# A nanobody against a Chitinophaga response regulator receiver protein

A histidine stands out on one helix of the target, a response regulator receiver protein from Chitinophaga, in a site that also holds hydrophobic side chains and aspartates. All structures and binding outcomes described here are computed predictions, not measurements.

Target sequence: MIPVRAKKKLSICLVDEDRLTRSDLAHVLDNMDIYIPIVCSNFHELIAEYLCYTQKGPPNFIISEWYRDFADPDFLVIFSDSQLATIPIVILTDASRAKSVKPPPEMVIIGTLGKPINRKDLKEMLTDYIKHKKVGEYD

Starting nanobody: QLQLVESGGGLVQAGGSLRLSCTASGSVYAVGWFRQGPGKEREFVAYITGSGGSAYYADSVKGRFTISRDNAKNTLYLQMNSLKSEDTAVYYCAALDKSNKGYAVWGKGTRVTVSS

Numbering runs sequentially along each chain, not by an antibody scheme. Mutated residues always belong to the binder, and their contact partners to the target.

Initially, binder Tyr47 and Tyr56 meet target His44, binder Thr49 and Ser51 hydrogen-bond to target Asp74, and binder Phe34 and Trp106 cover target Leu51 and Cys52.

## The face around target His44 and Leu51

What does Ala30→Leu + Ser54→Ala + Ala104→Thr do to the starting design?

Predicted binding is far stronger, and this becomes the current lead. The pose shifts: Leu30 reaches target Ser82 and makes a backbone hydrogen bond to Asp81, while Ala54 settles against Asp74 and Ile78. Where Ala104 simply touched target Thr54, threonine hydrogen-bonds to Leu51, Thr54 and Gln55. Any of these mutations may contribute, and all carry forward.

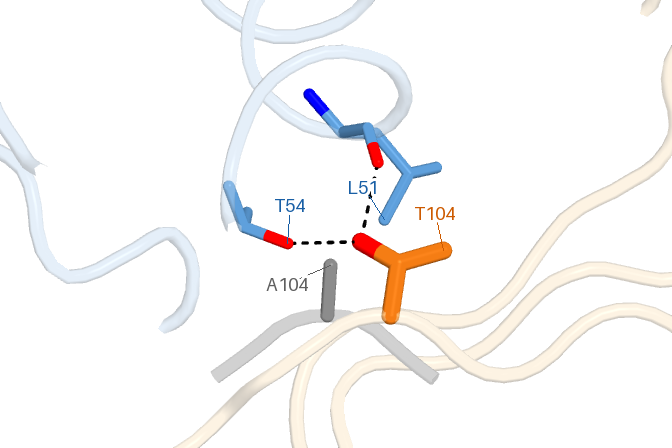
Ala104→Thr beside target Leu51 and Thr54, with the old side chain gray, the new one orange and target residues blue. Dashes in these pictures mark polar contacts in a single prediction; the discussion ignores those that don't recur across predictions.

How does Tyr47→Phe + Gly50→Tyr + Leu96→Pro fare?

It scores far below the current lead. Phe47 keeps the packing against target Ile47, Ala48 and Ile78 but, lacking a hydroxyl, loses the hydrogen bonds to His44. That is a plausible cost, though Pro96 may also strain the backbone.

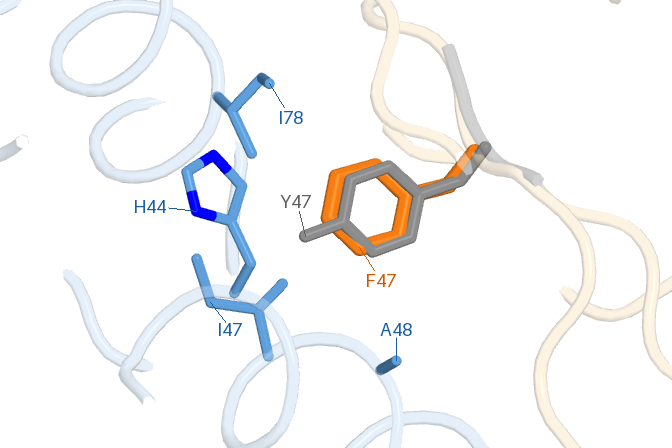
Tyr47→Phe with target His44, Ile47, Ala48 and Ile78.

What follows from Leu30→Gln + Tyr47→Arg + Tyr56→Pro + Leu96→Ile?

Computed binding drops sharply, and no reliable pose emerges. Arginine may be poorly suited to the hydrophobic patch that Tyr47 occupies in the current lead.

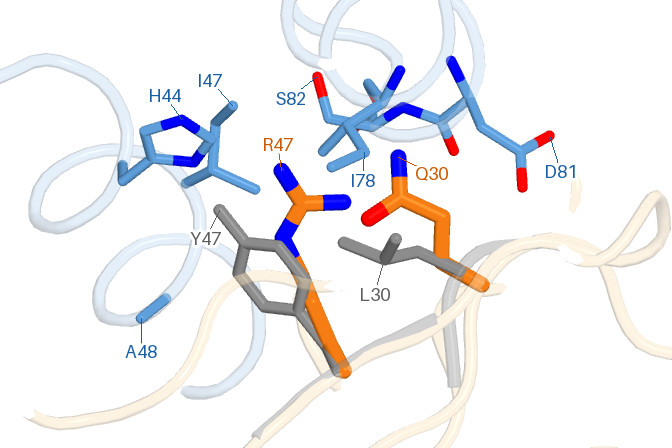
Tyr47→Arg + Leu30→Gln laid onto the earlier pose, near target His44 and Asp81.

## Along target Asp74 to Gln83

Where does Tyr29→Arg + Ala54→Phe + Ala55→Val + Tyr103→His land?

It scores below the current lead. Phe54 trades target Asp74 for His44, Arg29 only grazes Asp81 and Gln83, and His103 loses the packing on Thr54. The added bulk apparently does not repay these losses.

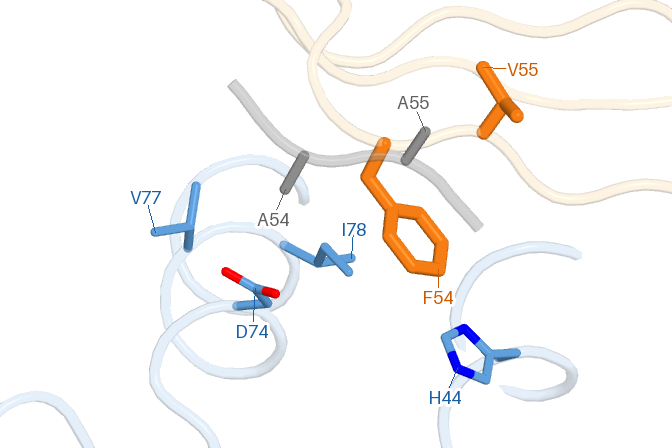
Ala54→Phe + Ala55→Val near target His44, Asp74 and Ile78.

What is the effect of Tyr47→Lys + Thr49→Lys + Ala54→Trp?

Predicted binding is far weaker, with no dependable placement. All three original residues touch target Ile78, so charge and bulk probably disrupt a close hydrophobic fit.

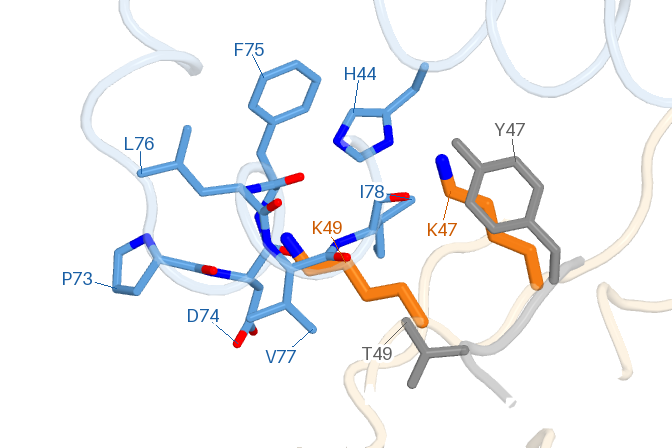
Tyr47→Lys + Thr49→Lys overlaid on the earlier pose, by target His44, Val77 and Ile78.

How does Ala54→Tyr + Ala55→Tyr + Leu96→Tyr + Lys101→Glu compare?

Computed binding goes down. Tyr54 adds contact with target Val77, but Tyr96 leaves Leu51 to lie along Asp81 to Gln83. Binder Tyr47 and Thr104 also lose some hydrogen bonding, suggesting that the larger rings disturb the fit.

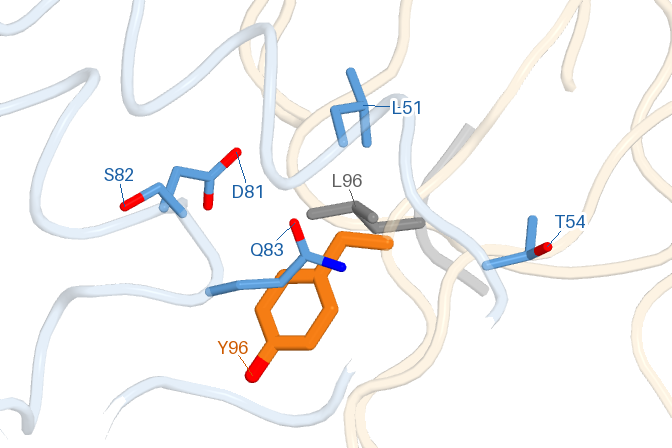
Leu96→Tyr among target Leu51, Asp81, Ser82 and Gln83.

What happens with Tyr29→Lys + Thr49→Ser + Leu96→Val?

Predicted binding is about the same, so the current lead stays. Lys29 still rests on target Asp81, Ser49 largely withdraws from Val77, Ile78 and Asp81, and Val96 moves to Gln83. New packing by binder Leu30 and Tyr47 on target Leu51 may offset hydrogen bonds lost elsewhere.

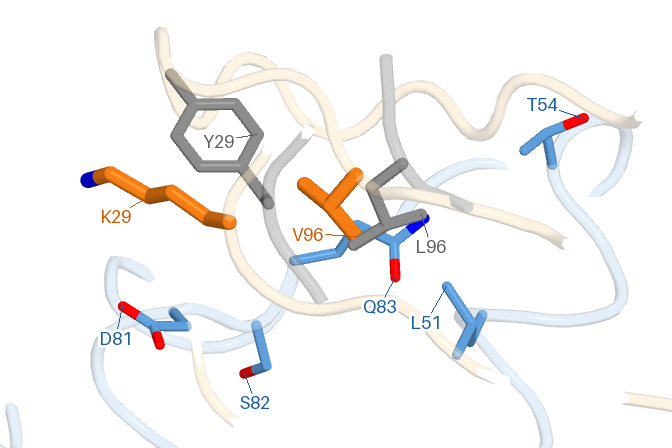
Leu96→Val + Tyr29→Lys with target Leu51, Asp81 and Gln83.

## The edges at target Thr54 and His44

Which way does Thr49→Ser + Gly102→Asn + Thr104→Val move the prediction?

Computed binding falls steeply. Valine resembles threonine in shape and still touches target Leu51 and Thr54, but it has no hydroxyl, and the hydrogen bonds of position 104 disappear. This likely matters, although Asn102 could share responsibility.

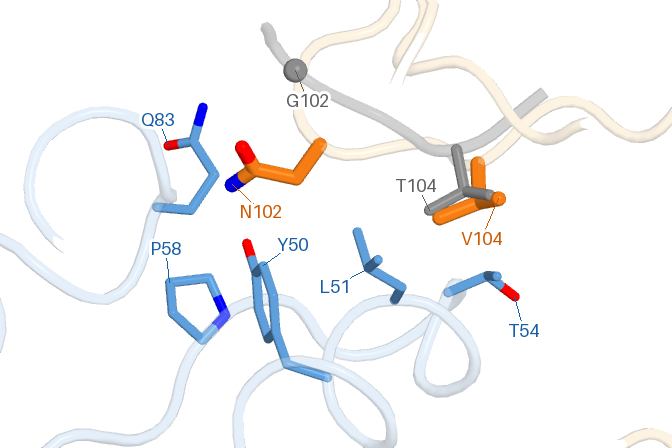
Thr104→Val + Gly102→Asn beside target Leu51, Thr54 and Gln83.

What about Tyr29→His + Thr49→Ser + Tyr56→Leu + Gly102→Arg?

This design scores far below the current lead, and its pose is uncertain. It removes the Tyr56 ring from target His44 and replaces a glycine whose flexibility the binder's loop may need.

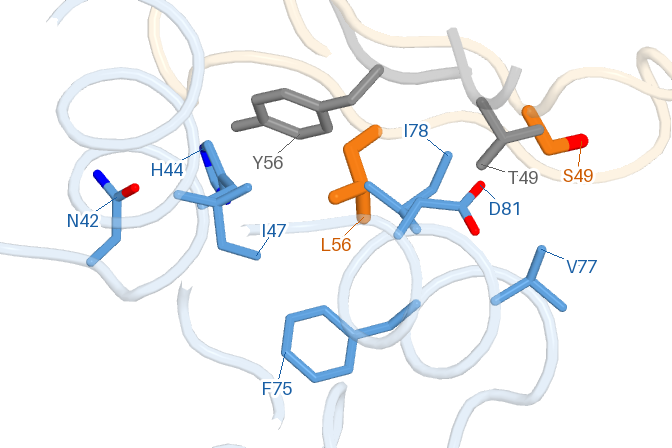
Tyr56→Leu + Thr49→Ser near target His44, Val77 and Ile78.

How does Gly50→Pro + Tyr56→Arg + Gly102→Asp perform?

It is predicted to diminish binding greatly, leaving no trustworthy pose. In the current lead, the Gly50 backbone hydrogen-bonds to target Asp81, an arrangement that rigid proline, with no amide hydrogen, may prevent.

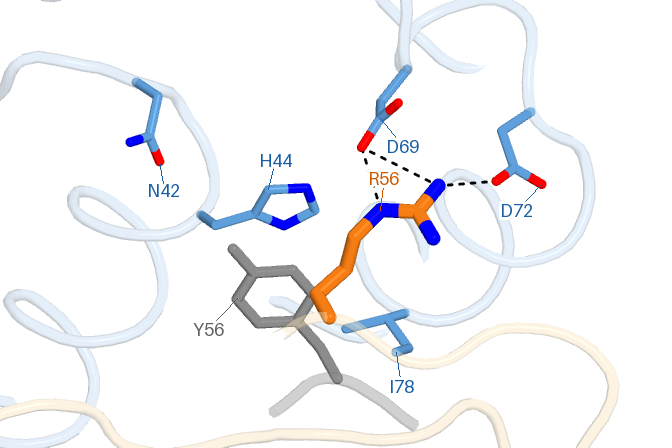
Tyr56→Arg with target Asn42, His44 and Asp72.

What comes of Tyr47→His + Tyr56→Phe + Gly102→Ala?

Predicted binding is much weaker, and the binder cannot be placed reliably. The changes are chemically modest, but the shorter His47 may fail to reach target His44 as tyrosine does.

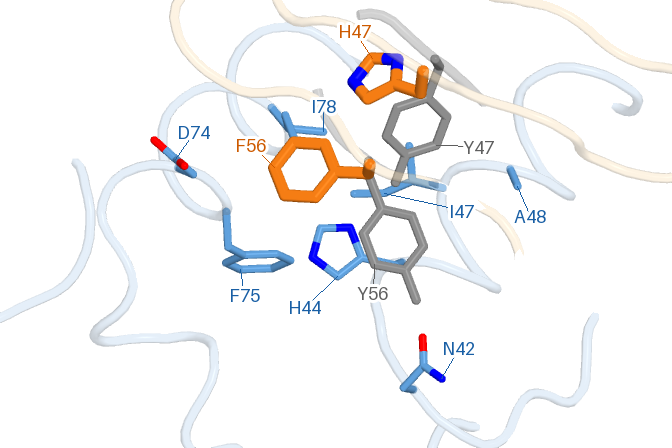
Tyr47→His + Tyr56→Phe laid onto the earlier pose, around target His44 and Ile78.

Where does Thr49→Ser + Ala54→Ser + Ala55→Thr + Gly102→Asn stand?

It scores far below the current lead. The pose shifts, Ser54 keeps target Asp74 but loses Ile78, and binder Leu30 lets go of Asp81 and Ser82. Two serines together may offer Ile78 too little nonpolar surface.

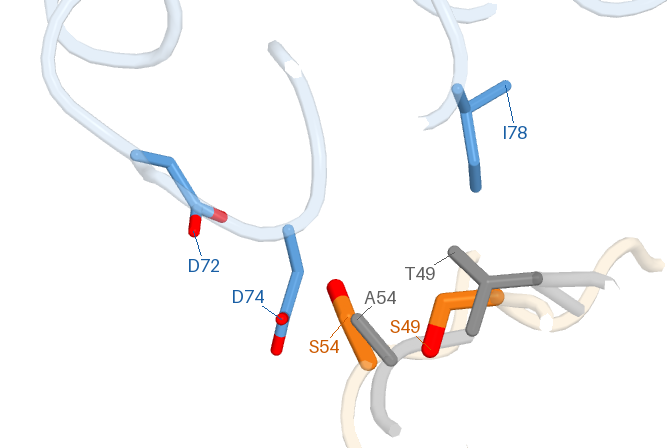
Thr49→Ser + Ala54→Ser near target Asp74 and Ile78, with the old binder laid onto the new pose.

What does Tyr29→Asn + Leu30→Asn + Tyr56→Gln + Gly102→Ser bring?

Computed binding goes far down, without a credible pose. Polar amides replace side chains that lie against target His44 and the Asp81 to Gln83 stretch, possibly removing useful packing.

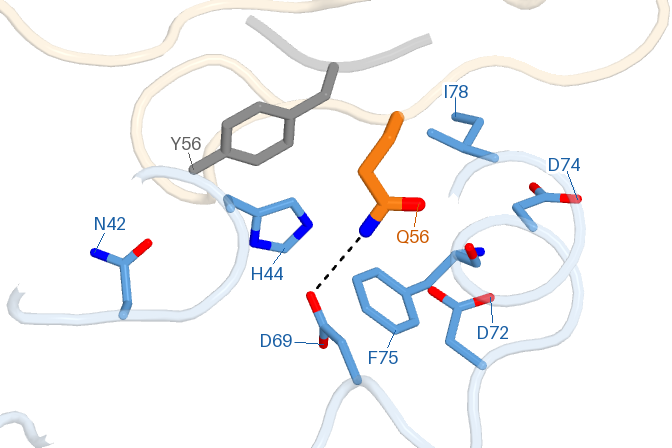
Tyr56→Gln beside target Asn42, His44 and Asp74.

## Around target Val77 and Ile78

How does Tyr29→Asp + Tyr47→Phe + Thr49→Tyr + Gly102→Leu turn out?

Predicted binding is far weaker, and the geometry is unresolved. Asp29 may repel target Asp81, while Tyr49 may crowd Val77 and Ile78.

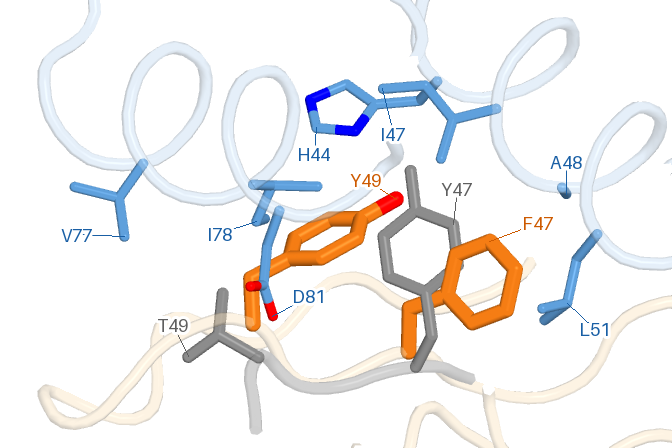
Tyr47→Phe + Thr49→Tyr overlaid on the earlier pose, by target His44, Val77 and Ile78.

And Tyr29→Lys + Tyr47→Trp + Gly50→Ala?

The design scores far below the current lead and has no convincing pose. Since Lys29 is tolerated in an earlier design, suspicion falls on the larger ring at 47 or the added methyl at 50.

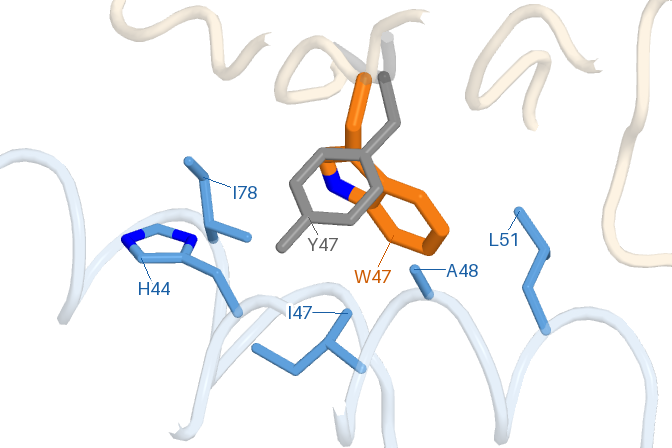
Tyr47→Trp laid onto the earlier pose, against target His44, Ile47 and Ile78.

What results from Tyr47→Phe + Thr49→Trp + Leu96→Ile + Gly102→Glu?

Computed binding falls heavily, with a pose too uncertain for contacts to explain it. The missing hydroxyl at 47 and the bulk at 49 are both candidates.

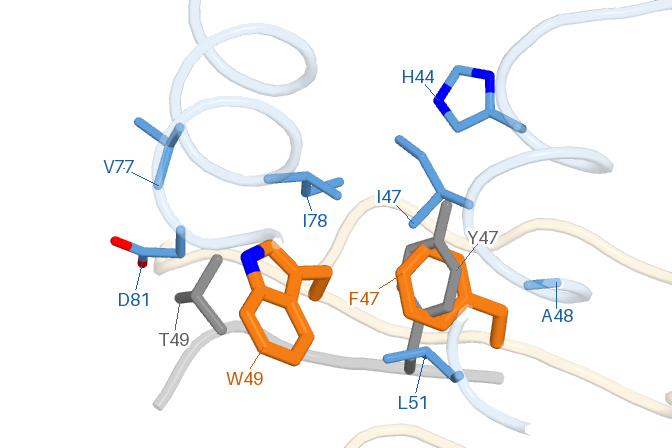
Tyr47→Phe + Thr49→Trp with target His44, Val77 and Ile78.

How does Tyr29→Lys + Thr49→Ser + Gly53→Arg + Tyr103→Ile fare?

It is predicted to boost binding and becomes the current lead, with all four mutations kept. Gly53 had no stable partner, whereas Arg53 forms a salt bridge with target Asp74 and lies against Val77. Lys29 retains Asp81, while Ser49 and Ile103 only brush the target. Lys29 and Ser49 also appear in the earlier neutral design, so Arg53 is the likeliest source of the gain, though it is never tested alone.

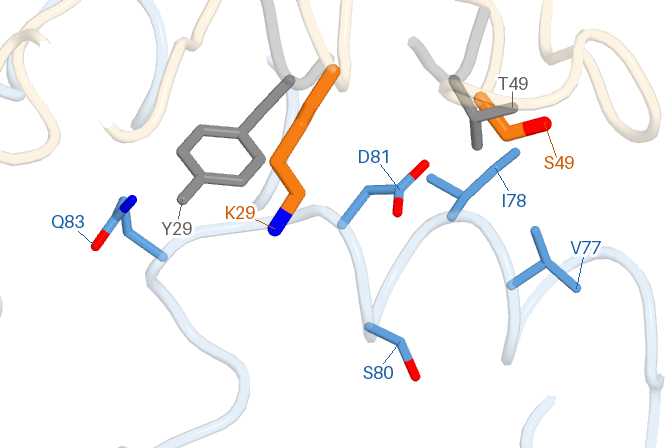
Thr49→Ser + Tyr29→Lys near target Val77, Ile78 and Asp81.

What does Ser49→Leu + Tyr56→Phe + Leu96→His + Thr104→Arg do?

Predicted binding is far weaker than for the current lead, and no reliable pose is found. Arginine probably cannot reproduce the short hydrogen bonds from Thr104 to target Leu51 and Thr54, and Leu49 may be too large.

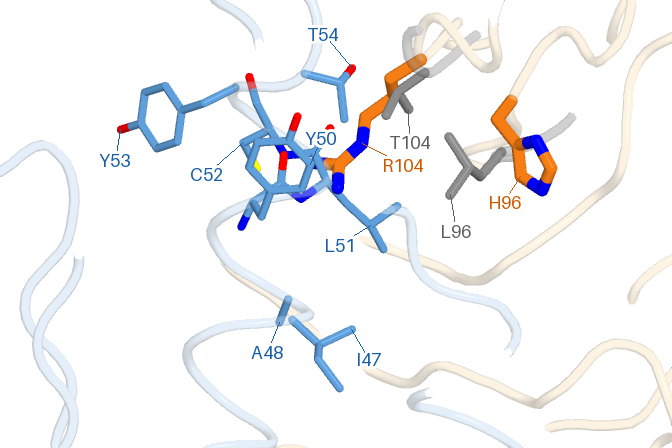
Thr104→Arg + Leu96→His overlaid on the earlier pose, beside target Leu51 and Thr54.

## The whole interface

The best design overall carries Tyr29→Lys + Ala30→Leu + Thr49→Ser + Gly53→Arg + Ser54→Ala + Tyr103→Ile + Ala104→Thr. It scores far above the start, and its interface is confidently predicted.

Final nanobody: QLQLVESGGGLVQAGGSLRLSCTASGSVKLVGWFRQGPGKEREFVAYISGSGRAAYYADSVKGRFTISRDNAKNTLYLQMNSLKSEDTAVYYCAALDKSNKGITVWGKGTRVTVSS

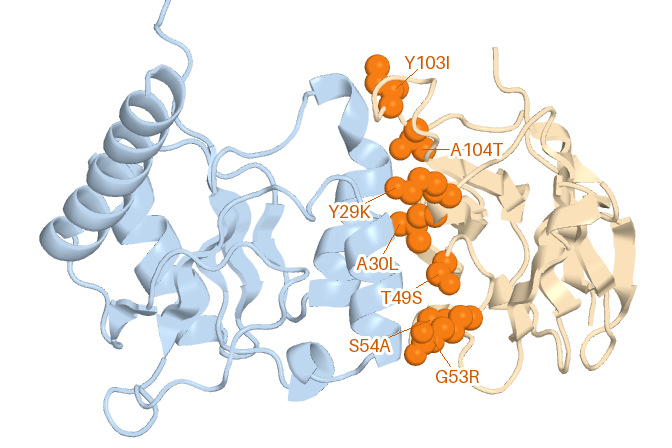
The final complex, with the target pale blue, the binder pale orange and side chains that differ from the start as orange spheres.

The predictions favor hydrophobic packing bordered by well-placed polar groups. Binder Tyr47 supplies both, with its ring on target Ile47, Ala48 and Ile78 and its hydroxyl at His44. Binder Leu30, Phe34, Leu96 and Trp106 cover the patch at target Leu51 and Cys52. Position 104 appears to suit a small hydroxyl-bearing residue that bonds to target Leu51 and Thr54, and position 53 a long, positive side chain that reaches target Asp74.

Along the target helix from Asp74 to Asp81, the predictions prefer small binder residues: serine or threonine at 49, glycine at 50 and alanine at 54. Bulk at these positions is best avoided, as is replacing binder Tyr47, Tyr56, Gly102 or Thr104, since every design that loses one of those four scores far below its lead. These preferences are inferred from combined mutations, and the faint contacts of Gly102 do not explain its apparent importance.